The target was the bacterial S-adenosylmethionine tRNA ribosyltransferase.

Target sequence: MAAQNNDTRGSNRDVRTAIMQLLAARGPDKTICPSEAARRVRPDAWRPLLPIVREAAGQLAAAGTIVVQQGDRTVDVADARGPIRLALASGKSQQQNSQDEKPDP

Starting nanobody, numbered sequentially rather than by an antibody scheme: EVKLVESGGGLVQPGGSLRLSCAASGSIVRFYLMGWYRQTPGKQRDLVADINDEGSTYYGDSVKGRFTISRDNTKNTVYLQMNSLKPEDTAVYYCYGEDFDEHEYWGQGTQVTVSS

Folding the sequences together gives this model.
């Protein structure tokens, strides 16, 4: 029986949940790789989830909840080639984009 | 060529313990992940546990609190301590490793049988 082929919308949500659950369990000084998130969602067929994990990581990074790293560098997942790591953004000094668009002066 | 070799499987009574070991043989490959899957006949493989190169662990829900994974990076070896074994833990246990380029390596499997 063919399982849920091409159902990427549920897979993206499951992957985002797995990323956040793993990172929360490990804390701000640890990383995960995309395969760890994918294996949690589909342990017996995880590799096809890897593009979805990258998309989900990009979405979470844009929201400011995680950072994407290569080696010691924070990178934009869209520009990254090769293996990446994911980490909680909360483990870093704030590089604050606190642009309250409220008119002050 | 890198091969993963499991040892430590066998027959054990319910409530008993076993310790599985898995070591890389051949050329030295650095693994990001090392871990264990298990499979019973007619079922999909389940992820039992894995451990990354930073020492962070993951356990499947059915084994949390009973199984402990550890690794020795100097020997490129992963261990699975299995306590409080139940008949439901009966399976072929497969060691796996994943290098830093997402290449997978698998062992041939070792049988664990939990029976009275």

All structures and outcomes here are computed predictions, and none was measured experimentally.

## Variant 1

The Ser56Asp, Tyr96Asp form of the binder was predicted to grip the target less tightly. In CDR2, Asp56 kept serine's packing against target Arg26 and added a salt bridge to target Lys30. In the framework-flanked base of CDR3, Asp96 replaced tyrosine's packing on target Arg39 with a salt bridge. However, binder Tyr37 and Glu54 lost hydrogen bonds to target Pro43 and Thr31, respectively, which may have outweighed the new charge pairs. The starting design remained the template, the best design so far.

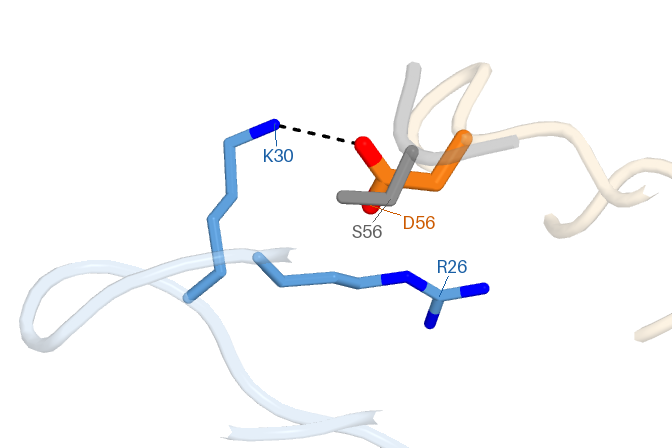
Ser56Asp beside target Arg26 and Lys30, with the old side chain gray, the new one orange and target residues blue. Each close-up shows one of several predicted models, with close polar atoms joined by dashes; some don't hold up in repeat predictions, and the text doesn't count them.

## Variant 2

Predicted binding under Asp50Gly and Glu102Pro was severely impaired, and no reliable complex emerged. Glycine removed a CDR2 charge lying unfavorably near target Glu36. In CDR3, Glu102 had hydrogen-bonded through its backbone to target Arg47. Proline restricts the backbone and lacks an amide hydrogen, making it a plausible but unproven cause. Neither substitution was kept.

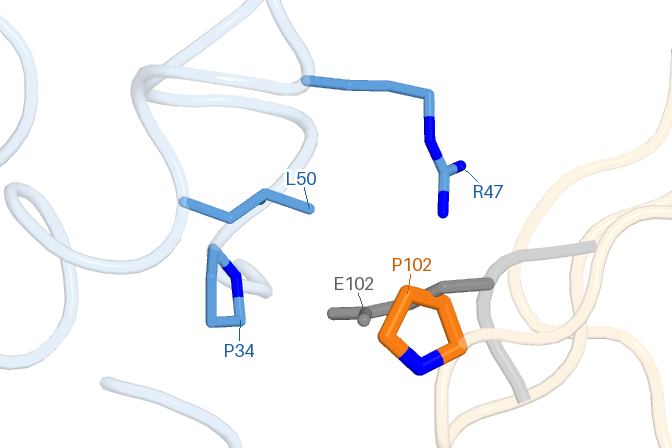
Glu102Pro with target Pro34, Arg47 and Leu50.

## Variant 3

Computed for Ser56Ala: weaker binding to the target. Alanine still rested against target Arg26 and also touched target Lys30, so the contacts did not explain the decline. Serine stayed.

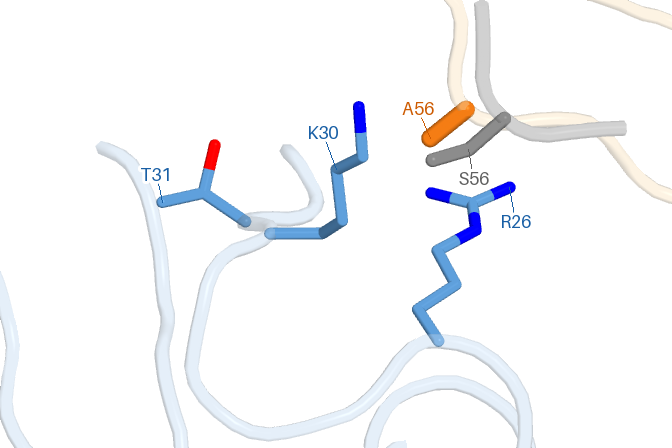
Ser56Ala with target Arg26, Lys30 and Thr31.

## Variant 4

The Asp101Tyr variant was predicted to be beneficial. This CDR3 aspartate had only grazed Pro83 in a target loop, whereas tyrosine packed against it. An aromatic ring probably suited proline's nonpolar surface better than a carboxylate did. This variant became the template.

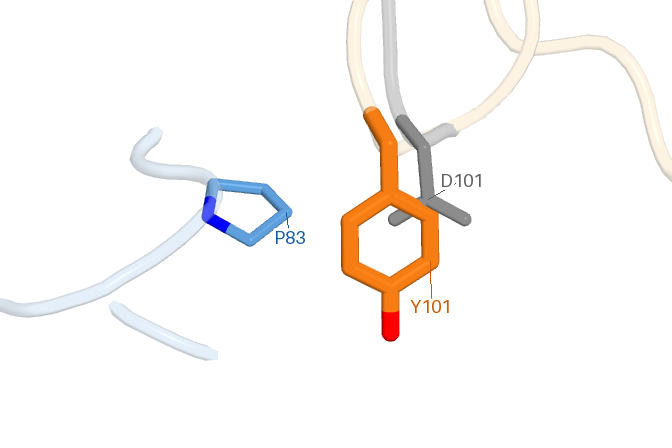
Asp101Tyr beside target Pro83.

## Variant 5

The short version for Ser56Arg with Glu102Pro: likely much worse binding. No dependable pose was found. Arginine introduced positive charge where serine had met target Arg26, and proline again altered the backbone that bonded to target Arg47. Either could have been responsible, and both were discarded.

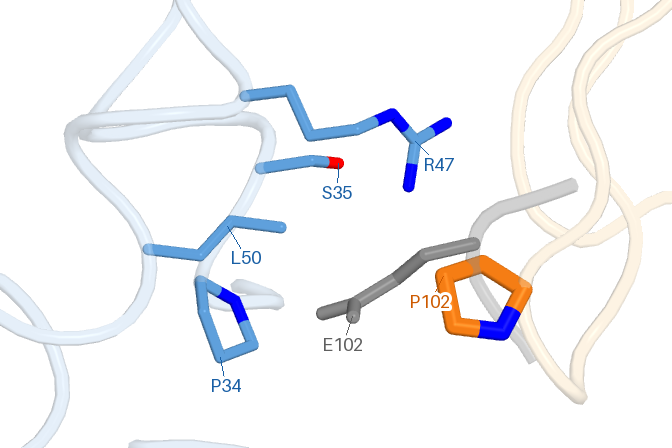
Glu102Pro, laid onto the earlier design's pose, with target Pro34, Ser35, Arg47 and Leu50.

## Variant 6

The Tyr32Asn, Asn52Gln, Ser56Phe, Glu98Met form was predicted to grip far less tightly, and could not be placed with confidence. In the template, Tyr32 of CDR1 lay against target Cys33 and Arg85, Asn52 of CDR2 hydrogen-bonded to target Glu36, and Ser56 touched target Arg26. Glu98 of CDR3 made a hydrogen bond to target Ser35 and a salt bridge to target Arg39. With so much changed, the cause was unclear. The template stood.

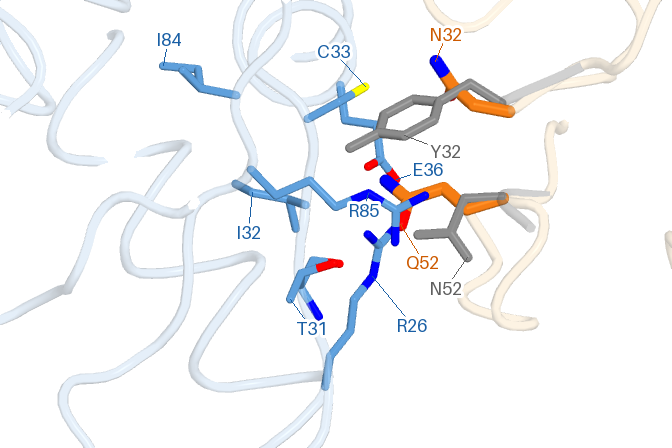
Tyr32Asn and Asn52Gln, laid onto the earlier design's pose, near target Thr31, Cys33, Glu36 and Arg85.

## Variant 7

Modelled binding under Asp50Asn, Tyr58Ile, Glu98Met and Tyr101Asn was greatly impaired, leaving no credible pose. Asp50 had only brushed target Arg39, but Tyr58 of CDR2 had packed against and hydrogen-bonded to target Arg40, and Tyr101 had covered target Pro83. Both rings were removed, along with the Glu98 charge. The set was dropped, with Glu98Met now common to two unsuccessful variants.

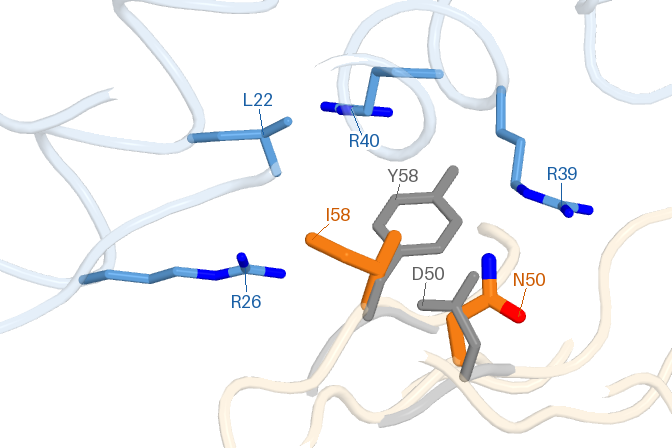
Tyr58Ile and Asp50Asn, laid onto the earlier design's pose, with target Leu22, Arg26, Arg39 and Arg40.

## Variant 8

Computed for Ser56Ile with Thr57Glu: much weaker binding, without a trustworthy pose. Both CDR2 residues had sat by target Arg26, threonine only marginally. Glutamate might seem a natural partner for arginine, but any benefit went unseen alongside the bulky, branched isoleucine. Neither was retained.

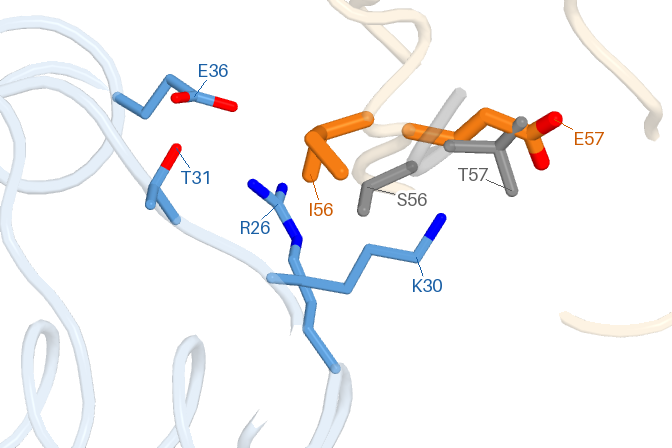
Ser56Ile and Thr57Glu near target Arg26, Lys30, Thr31 and Glu36.

## Variant 9

The Leu33His variant came out as detrimental in the prediction. This CDR1 leucine packed against Glu36 on a target helix. Histidine preserved that contact and added a hydrogen bond to target Ser35, so the contacts alone gave no reason for the loss. Partly burying a polar ring may have cost more than the bond returned. Leucine stayed.

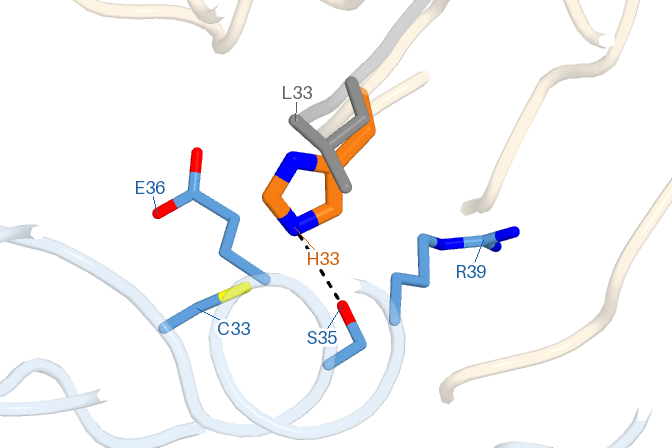
Leu33His with target Cys33, Ser35, Glu36 and Arg39.

## Variant 10

The short version for Tyr58Phe with Glu98Thr: likely far worse binding. Phenylalanine kept the packing on target Arg40 but lacked the hydroxyl for hydrogen bonding. Threonine, short and neutral, lost the bonds to target Ser35 and Arg39. Elsewhere, binder Tyr37 lost its packing on target Pro43, and binder Glu104 gave up a hydrogen bond to target Trp46 while gaining a salt bridge to target Arg47. The disturbance thus seemed to spread, and the template was unchanged.

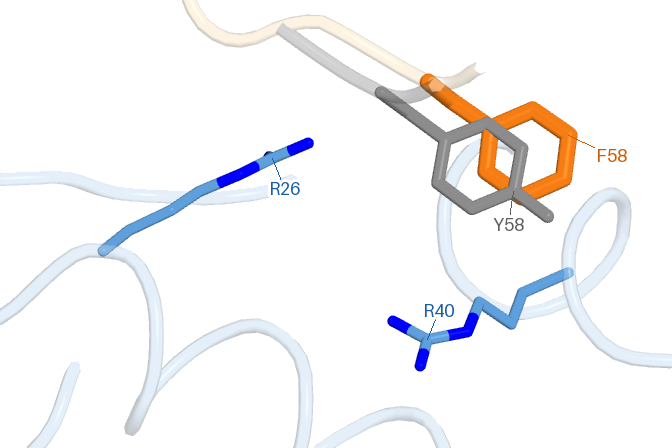
Tyr58Phe with target Arg26 and Arg40.

## Variant 11

The Glu98Gly, Tyr101Phe form was expected to grip much less tightly and had no convincing pose. Phenylalanine retained a ring that could in principle meet target Pro83, whereas glycine removed the entire side chain serving target Ser35 and Arg39. Glycine was therefore the likelier cause. Both were set aside.

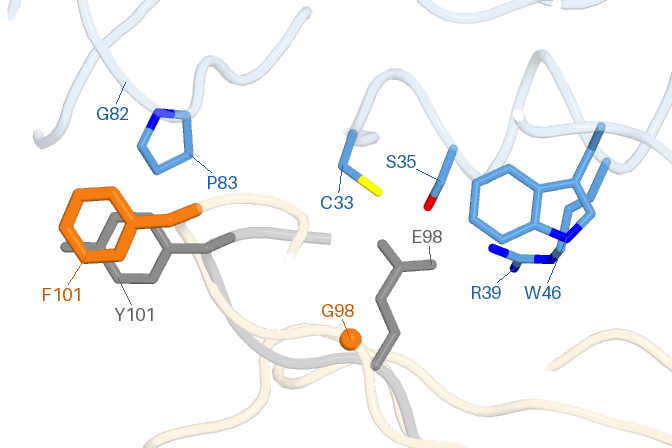
Glu98Gly and Tyr101Phe near target Ser35, Arg39, Trp46 and Pro83.

## Variant 12

Predicted binding under Tyr32Asn and Tyr101Gln was improved. Asn32 traded tyrosine's packing on target Cys33 and Arg85 for a hydrogen bond to that arginine, which sits on a strand. Gln101 made only glancing contact with target Pro83, so a ring there was evidently dispensable. The new bond may have helped, although neither substitution was tested alone. This pair entered the template, even though Tyr32Asn had been part of the unsuccessful variant 6.

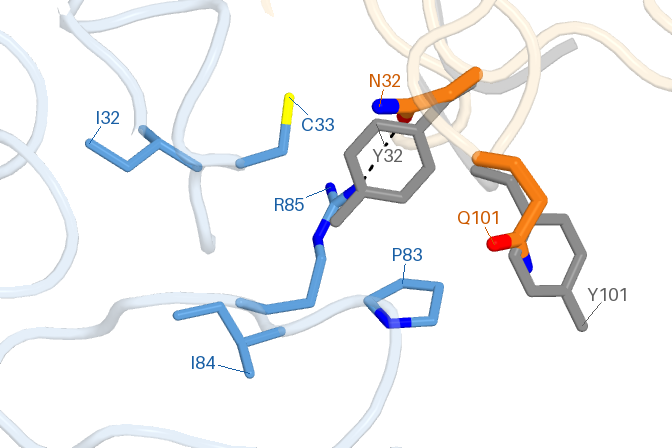
Tyr32Asn and Tyr101Gln near target Cys33, Pro83 and Arg85.

## Variant 13

Computed for Asn32Leu with Tyr58Lys: far weaker binding, and no reliable placement. Leucine's side chain could not reproduce the hydrogen bond to target Arg85, while lysine put a positive charge where tyrosine had lain against target Arg40. Both were plausible liabilities, and neither was kept.

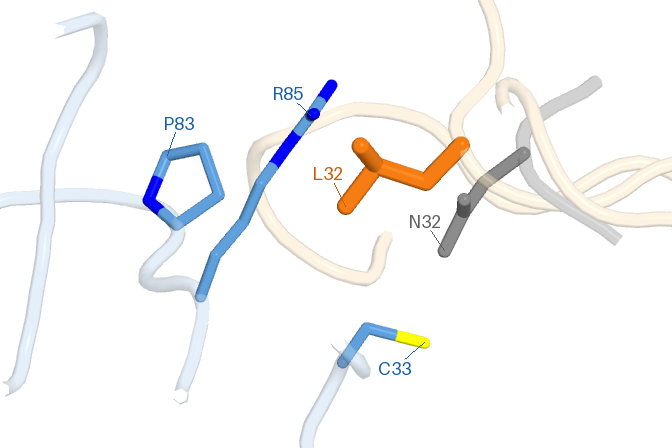
Asn32Leu with target Cys33, Pro83 and Arg85.

## Variant 14

The Glu98Met variant was predicted to be strongly detrimental, with no dependable complex. Methionine has roughly glutamate's reach but lacks the carboxylate that engaged target Ser35 and Arg39. This single substitution pointed to Glu98 as an anchor, and could by itself have accounted for variants 6 and 7. Glutamate stayed.

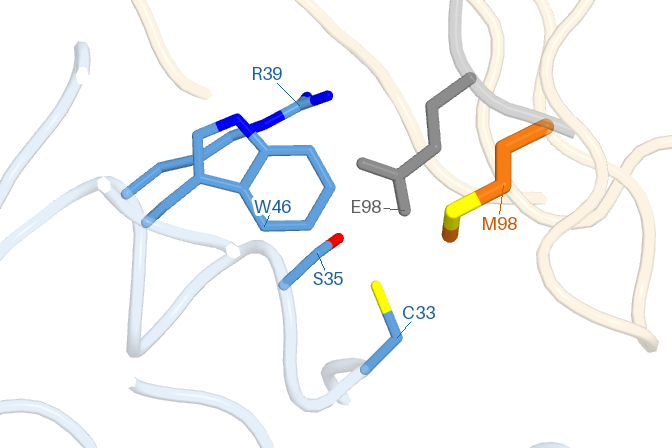
Glu98Met with target Cys33, Ser35, Arg39 and Trp46.

## Variant 15

The short version for Asp50Ile, Tyr58Asp, Tyr96Ile and Phe100Tyr: likely better binding. Ile50 packed against target Glu36, where aspartate had merely skimmed target Arg39. Asp58 exchanged ring packing on target Arg40 for a salt bridge and also contacted target Leu22, while the backbone of binder Thr57 gained a hydrogen bond to target Arg26. In CDR3, Ile96 largely gave up the contact with target Arg39, and position 100 remained peripheral, near target Pro83.

Better charge matching along CDR2 was a reasonable explanation, though no substitution was isolated. All four joined the template.

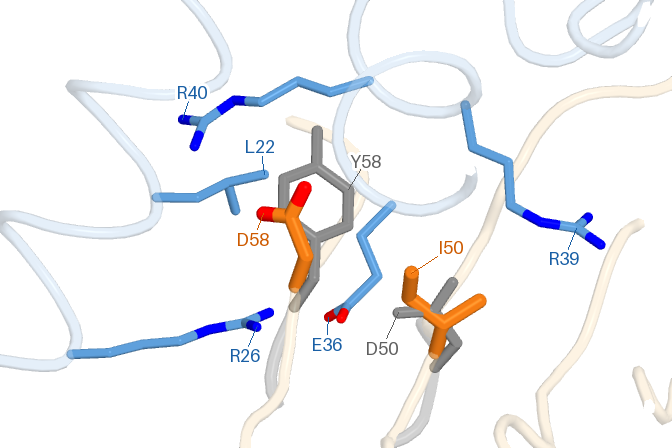
Tyr58Asp and Asp50Ile with target Leu22, Arg26, Glu36, Arg39 and Arg40.

## Variant 16

The Asn32His, Ser56Thr, Glu102Asp, Glu104His form was predicted to grip far less tightly, and its pose was unresolved. In the template, Glu104 of CDR3 paired with target Arg39 and both packed against and hydrogen-bonded to target Trp46. Histidine removed its negative charge. The other substitutions altered residues facing target Arg85, Arg26, Arg47 and Leu50, so blame could not be assigned. None was adopted.

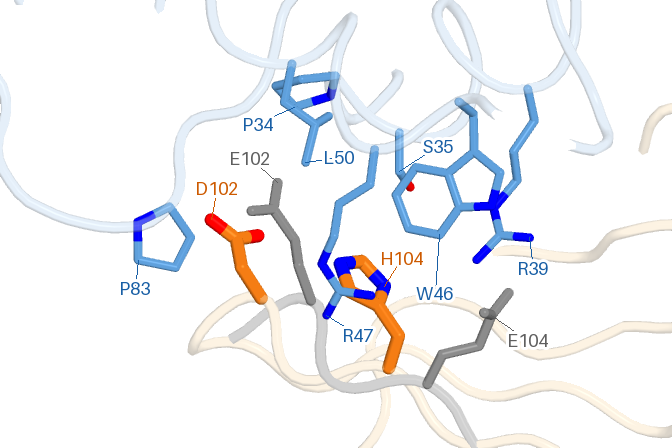
Glu104His and Glu102Asp near target Arg39, Trp46, Arg47 and Leu50.

## Variant 17

Modelled binding under Leu33Phe, Ser56Asn, Glu98Asp and Tyr100His was sharply impaired, with no credible pose. Asp98 kept the charge but may have been too short to reach target Ser35 and Arg39. Phenylalanine might also have crowded target Cys33 and Glu36, and asparagine enlarged the residue beside target Arg26. Tyr100 had little contact to lose. The template stood.

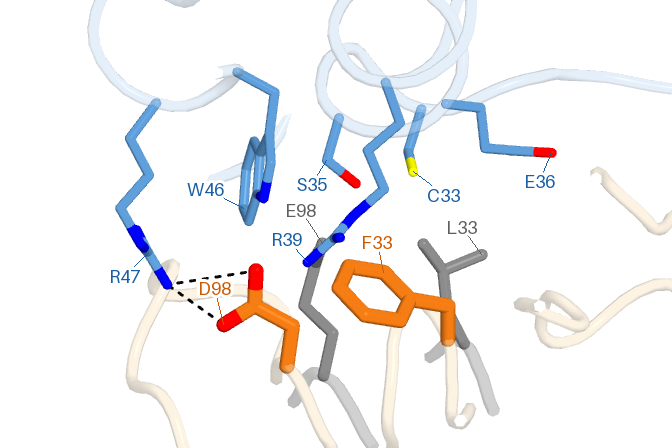
Leu33Phe and Glu98Asp near target Cys33, Ser35, Glu36 and Arg39.

## What the predictions favor

The best design was variant 15, carrying Tyr32Asn, Asp50Ile, Tyr58Asp, Tyr96Ile, Phe100Tyr and Asp101Gln relative to the start. Its interface was modelled with confidence, and its predicted binding was far better than the starting design's.

Final sequence: EVKLVESGGGLVQPGGSLRLSCAASGSIVRFNLMGWYRQTPGKQRDLVAIINDEGSTDYGDSVKGRFTISRDNTKNTVYLQMNSLKPEDTAVYYCIGEDYQEHEYWGQGTQVTVSS

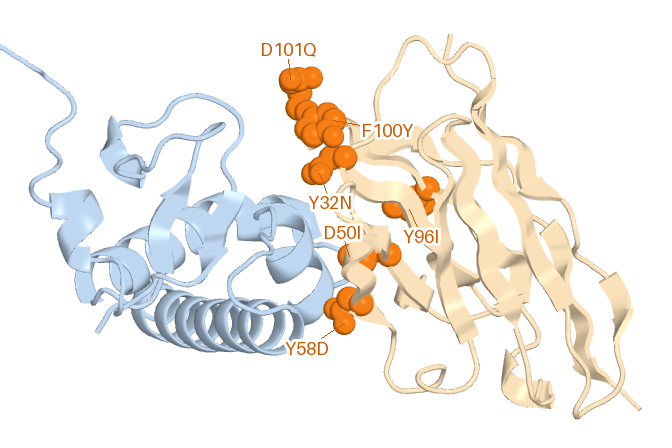
The final complex, with the target pale blue, the binder pale orange and side chains that differ from the start as orange spheres.

The predictions favored acidic and polar groups facing this target's arginines. The clearest requirement was binder Glu98, bonded to target Ser35 and Arg39. Binder Glu104 also engaged that arginine and target Trp46, Asp58 paired with target Arg40, and Asn32, Asp53 and Glu54 met target Arg85.

Around target Glu36, the favored binder residues were uncharged: aliphatic Leu33 and Ile50, and hydrogen-bonding Asn52. Binder backbone bonds from Glu54, Thr57 and Glu102 reached target Lys30 and Thr31, Arg26, and Arg47, respectively. Framework Tyr37, Gln44 and Leu47 held the target's Pro43–Asp44 loop, although they were never varied.

The predictions argued against replacing binder Glu98 or Ser56, since every variant that did so fared worse, and against histidine at binder position 33. Proline at 102 and positive charge at 56 or 58 also looked unfavorable, but were seen only in combinations. An added salt bridge or hydrogen bond did not by itself ensure better predicted binding, so the safer course was to preserve the existing network around target Arg39.